Mutating a Helical Minibinder Against a Bacteroides gp53-like Domain

The target was a gp53-like domain-containing protein from Bacteroides, represented by this sequence: MIHSFSYCLYKISSLGTTYAKSDFSNVGTKSLGQNGYYKFPDGLLIQWGKKTSGTYSGTIYFPSSFYDTNYSLHLTCNNGNTGNDSSWIANYTSVSSSSFGYNNKYQQAANAGSNTASFYWFAIGRWK

The starting design was a minibinder of 67 residues: GKKLITAEEMKARIEAQERDMSQLADIFDELLEKYGPPKELLEVIAKIQEAGANVRENMLKQLEALQ

Structure prediction before any mutation:
Amino acid sequence: MIHSFSYCLYKISSLGTTYAKSDFSNVGTKSLGQNGYYKFPDGLLIQWGKKTSGTYSGTIYFPSSFYDTNYSLHLTCNNGNTGNDSSWIANYTSVSSSSFGYNNKYQQAANAGSNTASFYWFAIGRWK
Amino acid sequence: GKKLITAEEMKARIEAQERDMSQLADIFDELLEKYGPPKELLEVIAKIQEAGANVRENMLKQLEALQ
Repeated sequence: MIHSFSYCLYKISSLGTTYAKSDFSNVGTKSLGQNGYYKFPDGLLIQWGKKTSGTYSGTIYFPSSFYDTNYSLHLTCNNGNTGNDSSWIANYTSVSSSSFGYNNKYQQAANAGSNTASFYWFAIGRWK
Repeated sequence: GKKLITAEEMKARIEAQERDMSQLADIFDELLEKYGPPKELLEVIAKIQEAGANVRENMLKQLEALQ
């Protein structure tokens, strides 16, 4: 009885660990779209997205809130500009646990101005 | 100044992003070793690596433009 019960619990736990990684709590919750996230069971939260072109400033809301602002945020533009000496900069202006602000600029030779290009972003932090 | 971000600042952003992606790769290896490679976890890892690669590729293009 005791060793059979322990073996059953081990088998269930092992199956739960290996198989349940696909359908139990140790898989976490996710959304795998263009703007997506994965919450790992241990508290790691990874999020990513693409801001479409058309605005040079605004707020991007994370698909899932971080626990606090103690996350790493990475963003940059790819606007398809093929000109030499062009810089198309995506910059965040503020951060919160649920969002970040952006106000993007370009510089090309002697000209500078607002940058409405799309950008990709990627964020790493904790959900708990 | 005329430059919105310097090449040195962009290099620092690239290095920080590379560090984060390297740490994630180690975490992903631990998760796969500990929990096995279920299809859903592999899909999540692939998506996260793709997102990180897109950001890094664009950062490298911007660094080239700043230099």

The site lay mainly on the target's β-strands. Its hydrophobic center, formed by Phe40, Ile46, Trp48, Phe122 and Ile124, met Leu24 and Leu31 from the binder's first helix and Ile48 and Ala51 from its second. On one flank, binder Val44 rested against target Lys30 and Tyr38. On the more polar flank, binder Arg13, Asp20, Asn58 and Gln62 formed hydrogen bonds with the target. All structures and binding changes described here were computed, and none was checked by experiment.

Each mutant was made from, and compared with, the current lead, meaning the best design up to that point.

The first mutant, Lys2→Leu with Tyr35→His, was predicted to destabilize the complex. Binder Lys2 had made a backbone hydrogen bond to target Gln107, while Tyr35 had only grazed target Thr18. The mutant docked differently, with Leu2 against target Lys21 and His35 hydrogen-bonded to target Thr76, beside Tyr120 and Phe122. The histidine's new contacts thus belonged to a different, less favorable arrangement, and the starting design remained the lead.

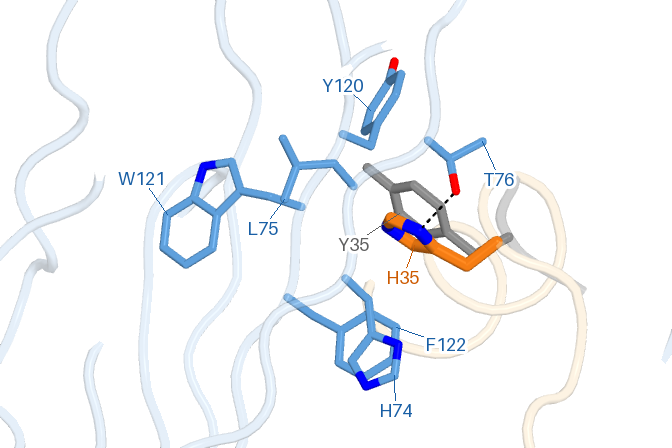
Binder Tyr35→His near target Thr76, Tyr120 and Phe122, with the old side chain in gray, the new one in orange and target residues in blue. Each close-up shows one of several predicted models, with close polar atoms joined by dashes; only those that persist from model to model count as bonds in the text.

Under Lys3→Glu and Glu40→Met, predicted affinity moved sharply downward. Binder Lys3 had brushed target Gln107, and Glu40 had lain against target Lys30. The mutant could not be placed reliably on the target. Removing a negative charge beside that lysine may have hurt, but its effect could not be separated from the charge reversal at binder position 3.

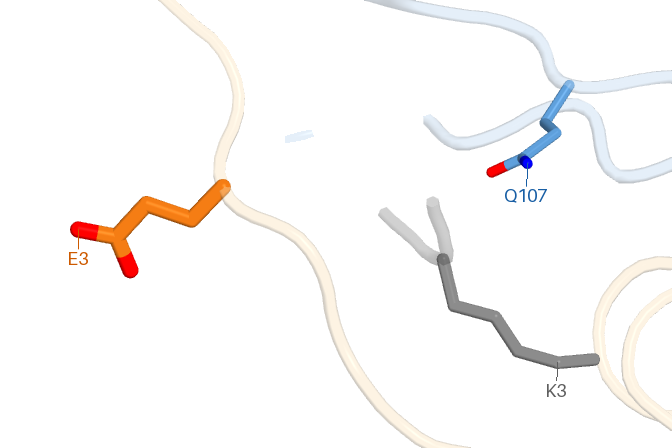
Binder Lys3→Glu beside target Gln107.

Glu43→Gln and Met59→Gln, when placed in the current lead, left predicted binding about where it was. Binder residue 43 eased away from target Leu32, and residue 59 kept target Thr76 but lost His74. Elsewhere, binder Gln23 and Ile27 reached target Phe5 and Ile12, while binder Val44 left target Lys30. The gains and losses may have offset each other, and neither mutation was kept.

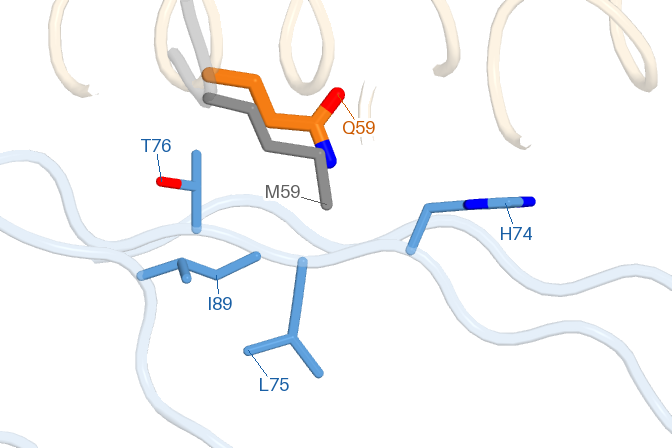
Binder Met59→Gln with target His74, Leu75, Thr76 and Ile89.

Pro38→Ser with Val44→Trp stabilized the modelled complex. The large indole kept the valine's partners, target Lys30 and Tyr38, and extended to Phe24, Ser31, Leu32, Tyr37 and Trp48. Binder Pro38 had rested on target Ser22, whereas Ser38 only skimmed target Phe24. The binder also shifted, bringing its Tyr35 against target Ser22 and Val27. Broader coverage of this aromatic patch was one possible cause, and a more flexible loop between the helices was another. Both mutations were carried forward.

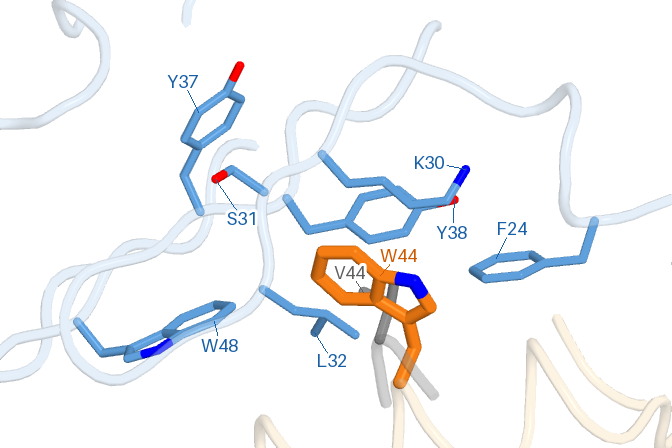
Binder Val44→Trp among target Phe24, Lys30, Leu32, Tyr38 and Trp48.

With Trp44→Tyr and Ala51→Trp, computed affinity fell steeply, and no dependable bound structure emerged. Binder Ala51 had fitted its methyl group against target Trp48 and Phe122, where an indole probably had too little room. Tyrosine at position 44 may also have suited the neighboring patch less well than tryptophan.

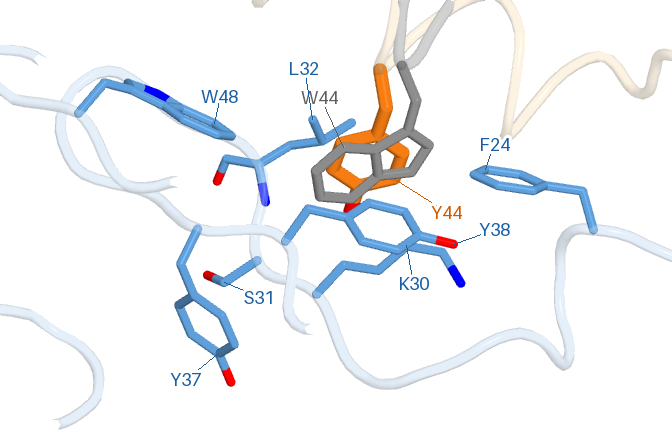
Binder Trp44→Tyr with target Phe24, Lys30, Tyr38 and Trp48.

Introducing Lys47→Arg and Gln62→Val shifted predicted binding very unfavorably. Binder Lys47 had lain along target Leu32 and Trp48, and Gln62 had hydrogen-bonded to the backbone of target Trp88. Valine's side chain cannot make that bond and is less suited to a helix, while arginine keeps lysine's charge in a bulkier form. Either change could have contributed, since the mutant's placement was too uncertain to interpret.

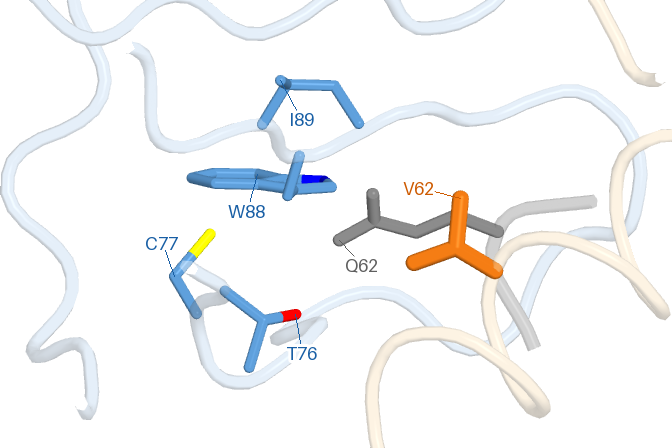
Binder Gln62→Val near target Thr76, Cys77, Trp88 and Ile89.

Asp20→Thr with Lys47→Leu was predicted to destabilize the complex severely. Binder Asp20 had hydrogen-bonded to target Ser72 and His74 while touching Ile124, an arrangement that threonine's hydroxyl probably could not reproduce. No clear binding mode was found. Both mutants that replaced binder Lys47 had now fared badly, but each also removed a hydrogen-bonding residue, so the lysine's own importance remained open.

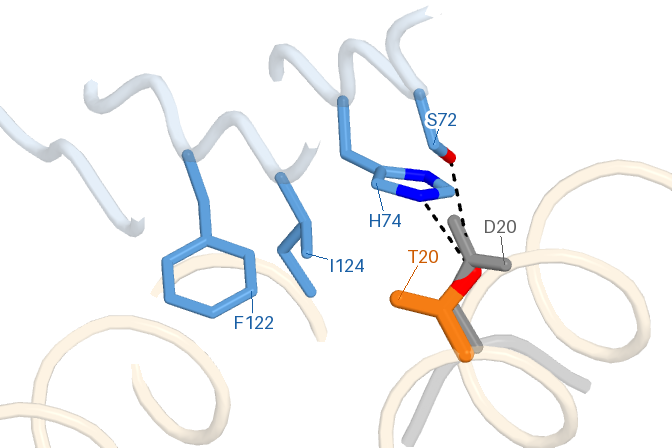
Binder Asp20→Thr with target Ser72, His74, Phe122 and Ile124.

Under Lys3→Ala and Arg13→Glu, expected affinity dropped far below that of the current lead. Binder Lys3 had made only glancing contact with target Ser87, but Arg13 had hydrogen-bonded to target Asn91 and the backbone of Ala90. Neither replacement engaged the target consistently, and more distant hydrogen bonds, from binder Asn58 and Met59 to target Asn78 and Thr76, also disappeared. The arginine seemed the greater loss, because glutamate is shorter and cannot donate a hydrogen bond to a backbone carbonyl.

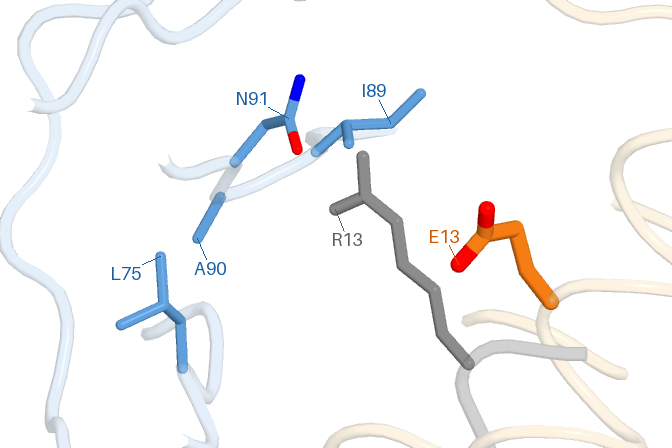
Binder Arg13→Glu near target Ile89, Ala90 and Asn91.

Gly52→Ser and Asn54→Leu left modelled binding essentially where it stood. Binder Ser52 met target Phe122 more fully than glycine had, and Leu54 lay against target Tyr120 just as asparagine had. The closer contact and more hydrophobic side chain together brought no evident benefit, and the lead was unchanged.

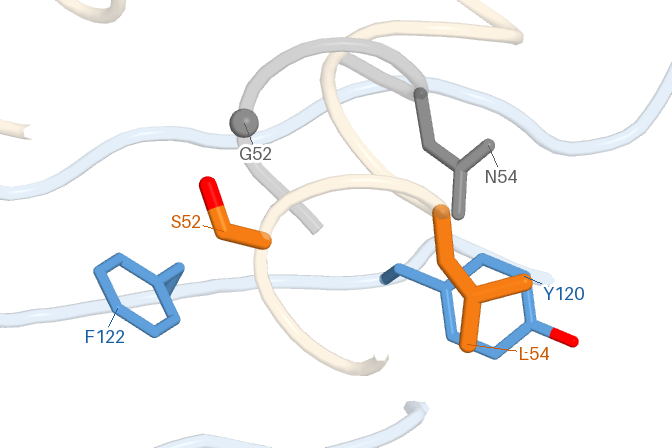
Binder Asn54→Leu and Gly52→Ser with target Tyr120 and Phe122.

The pairing of Lys3→Gln and Asn58→Thr greatly destabilized the computed complex. Binder Lys3 was peripheral, whereas Asn58 had nestled against target Thr76 and Cys77 and hydrogen-bonded to Asn78. The mutant had no well-defined position on the target. Threonine, although polar, branches close to the backbone and may have lacked the reach of the asparagine amide.

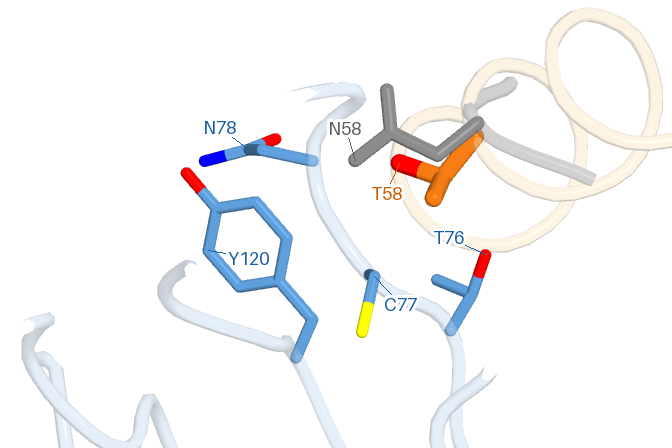
Binder Asn58→Thr with target Thr76, Cys77, Asn78 and Tyr120.

With Glu40→Asp and Ile48→Leu, predicted affinity moved a long way downward. In the current lead, binder Glu40 touched target Phe24 and Ser25 and formed a salt bridge with Lys30, while binder Ile48 fitted among target Ile46, Trp48 and Phe122. Both mutations preserved chemical class, yet the docking became unreliable. A shorter acid might have missed the lysine, or leucine's different branching might have fitted the hydrophobic center poorly.

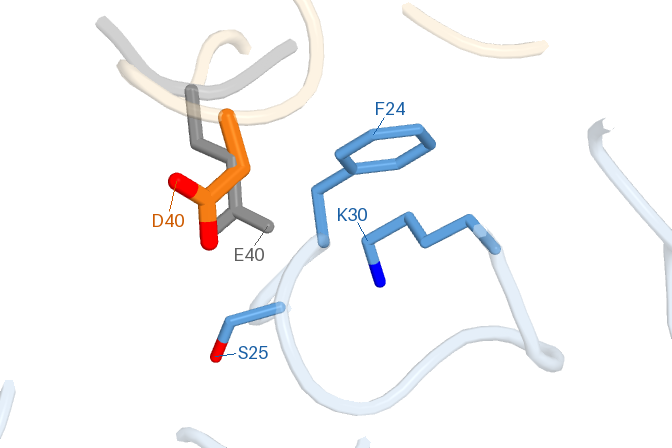
Binder Glu40→Asp beside target Phe24, Ser25 and Lys30.

Lys2→Arg and Leu41→Tyr, placed in the current lead, produced a large unfavorable shift in predicted binding. Locally little seemed amiss, as binder Arg2 made a backbone hydrogen bond to target Gln107 and Tyr41 kept leucine's contact with target Phe24. However, the binder moved, separating its Tyr35 from target Ser22 and Val27 and its Glu40 from target Phe24. The larger ring may have been accommodated at its neighbors' expense.

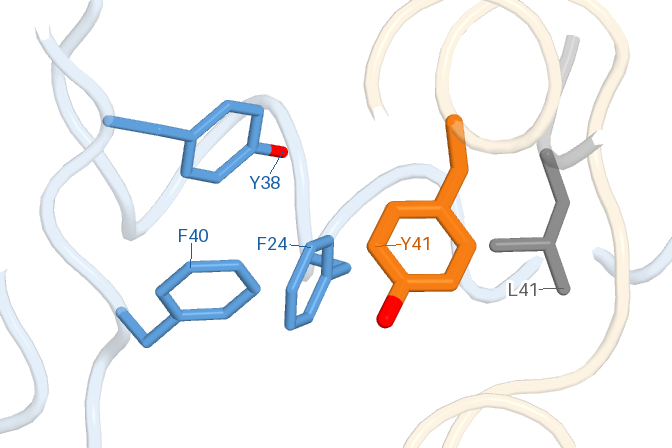
Binder Leu41→Tyr near target Phe24, Tyr38 and Phe40.

Gln17→Phe with Phe28→Glu was predicted to stabilize the complex. Binder Gln17 had lain against target His74, and phenylalanine kept that contact while reaching Phe122, plausibly extending the hydrophobic center. Binder residue 28 had no persistent target contact before or after, so any contribution from it was probably indirect. The gain came even though binder Tyr35 lost target Ser22 and binder Val55 lost target His74 and Trp121. This mutant became the current lead.

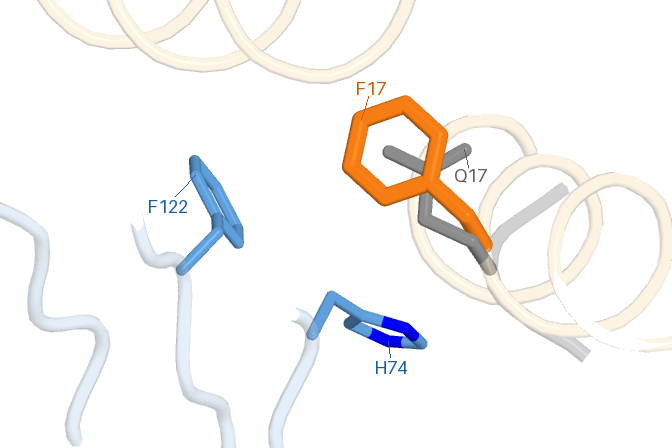
Binder Gln17→Phe with target His74 and Phe122.

Under Leu24→Glu and Glu40→Lys, computed affinity fell sharply. Binder Leu24 had sat among target Ile46, Phe122 and Ile124, a nonpolar setting in which burying a carboxylate should be costly. The second mutation put a positive charge where binder Glu40 had paired with target Lys30. Either mismatch could explain why no trustworthy bound structure was obtained.

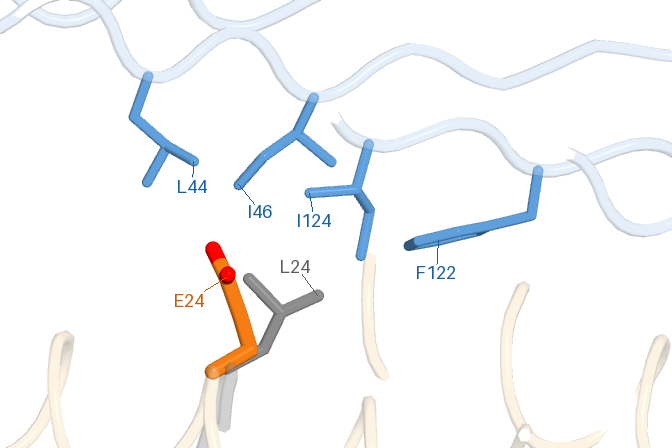
Binder Leu24→Glu among target Leu44, Ile46, Phe122 and Ile124.

Adding Leu41→Ile and Val55→Ala to the current lead shifted expected binding strongly for the worse. Binder Leu41 had contacted target Phe24, and Val55 had covered target Thr76 and Tyr120. The mutant's orientation was unresolved, but alanine would leave some of the valine's space empty, and isoleucine would present a different shape to the phenylalanine.

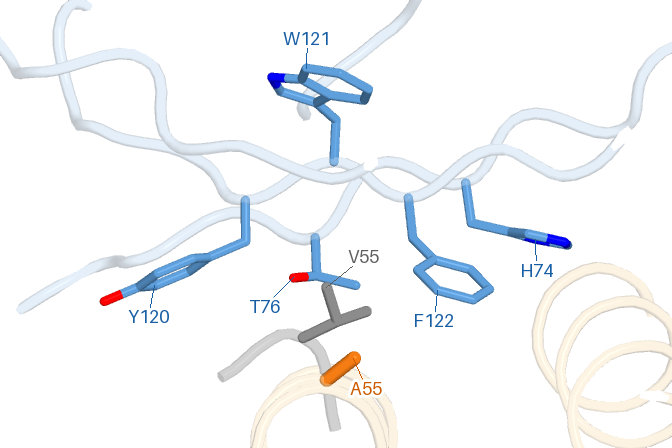
Binder Val55→Ala near target His74, Thr76, Tyr120 and Phe122.

Trp44→Val with Ala65→His stabilized the predicted complex, and both mutations were retained. By this stage, the contacts of binder Trp44 had narrowed to target Phe24, Tyr38 and Phe40, and the restored valine still reached Phe24, Lys30 and Tyr38. The tryptophan was evidently dispensable in this background. Binder Ala65 had touched target Asn81 and shared a backbone hydrogen bond with Asp85, whereas histidine only skirted that loop. Elsewhere, binder Ile27 gained target Phe40, and binder Glu33 and Gln62 gained hydrogen bonds to target Lys21 and Ser86, although binder Glu40 lost its salt bridge. Contacts at the mutated positions did not by themselves explain the improvement.

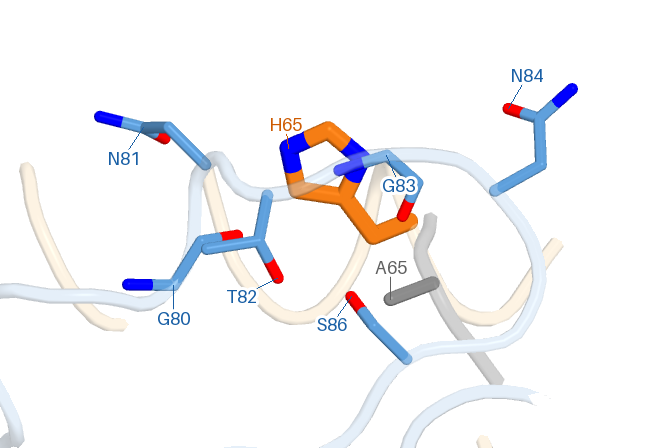
Binder Ala65→His beside target Asn81, Thr82, Gly83, Asn84 and Ser86.

With Phe17→Thr and Leu32→Phe, predicted affinity moved downward. Binder Thr17 touched and hydrogen-bonded to target His74 but no longer reached Phe122, and binder residue 32 made no lasting target contact in either form. Binder Ile48 and Val55 recovered some packing, while Gln62 lost its bond to the backbone of target Ser86. The result suggested that an aromatic ring at position 17 was worth more than the new hydrogen bond, although that position was never changed alone. The mutant was set aside.

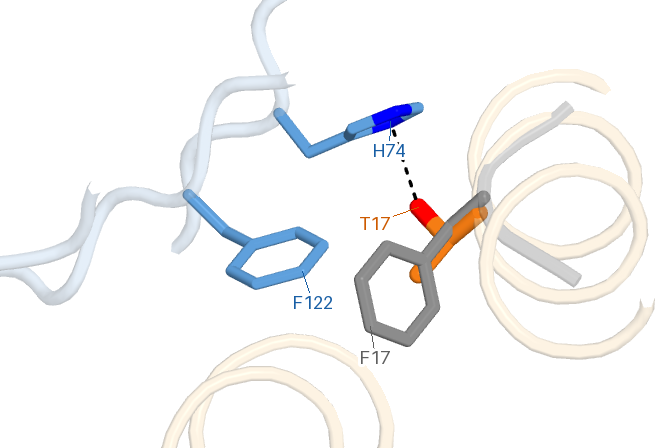
Binder Phe17→Thr with target His74 and Phe122.

The best design overall was therefore the lead produced by Trp44→Val and Ala65→His, and it was predicted to bind far better than the starting design. With position 44 back to valine, it differed from the start by Gln17→Phe, Phe28→Glu, Pro38→Ser and Ala65→His.

Its sequence was: GKKLITAEEMKARIEAFERDMSQLADIEDELLEKYGPSKELLEVIAKIQEAGANVRENMLKQLEHLQ

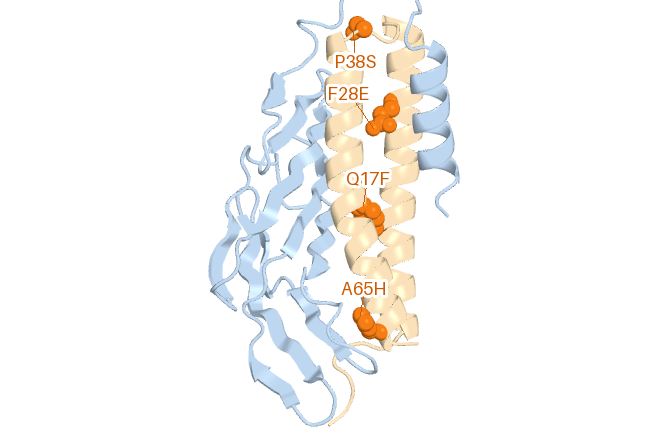
The final complex, with the target in pale blue, the binder in pale orange and the side chains that differ from the start as orange spheres.

For this target, the predictions favored a closely fitted hydrophobic face on the binder. Leu24 covered target Ile46, Phe122 and Ile124, with Ile48 and a small Ala51 against target Trp48 and an aromatic Phe17 spanning target His74 and Phe122. Medium-sized aliphatic side chains completed the face, with Leu41 and Val44 at target Phe24 and Val55 at target Thr76 and Tyr120. Position 44 also accepted tryptophan. On the polar flank, the favored binders kept a long donor, Arg13, for target Ala90 and Asn91, a carboxylate, Asp20, for target Ser72 and His74, and the amides Asn58 and Gln62 for target Asn78 and the Trp88 backbone. They also kept their own Glu40 and Lys47, whereas binder positions 43, 52, 54 and 59 tolerated the changes tried.

Because the mutations came in pairs, these preferences remained inferences about individual positions. Within that limit, the predictions argued against putting charge in the hydrophobic center, adding bulk at binder positions 41 or 51, trimming Val55, or shortening the hydrogen-bonding side chains, and they gave no reason to assume that a conservative replacement at this interface was safe.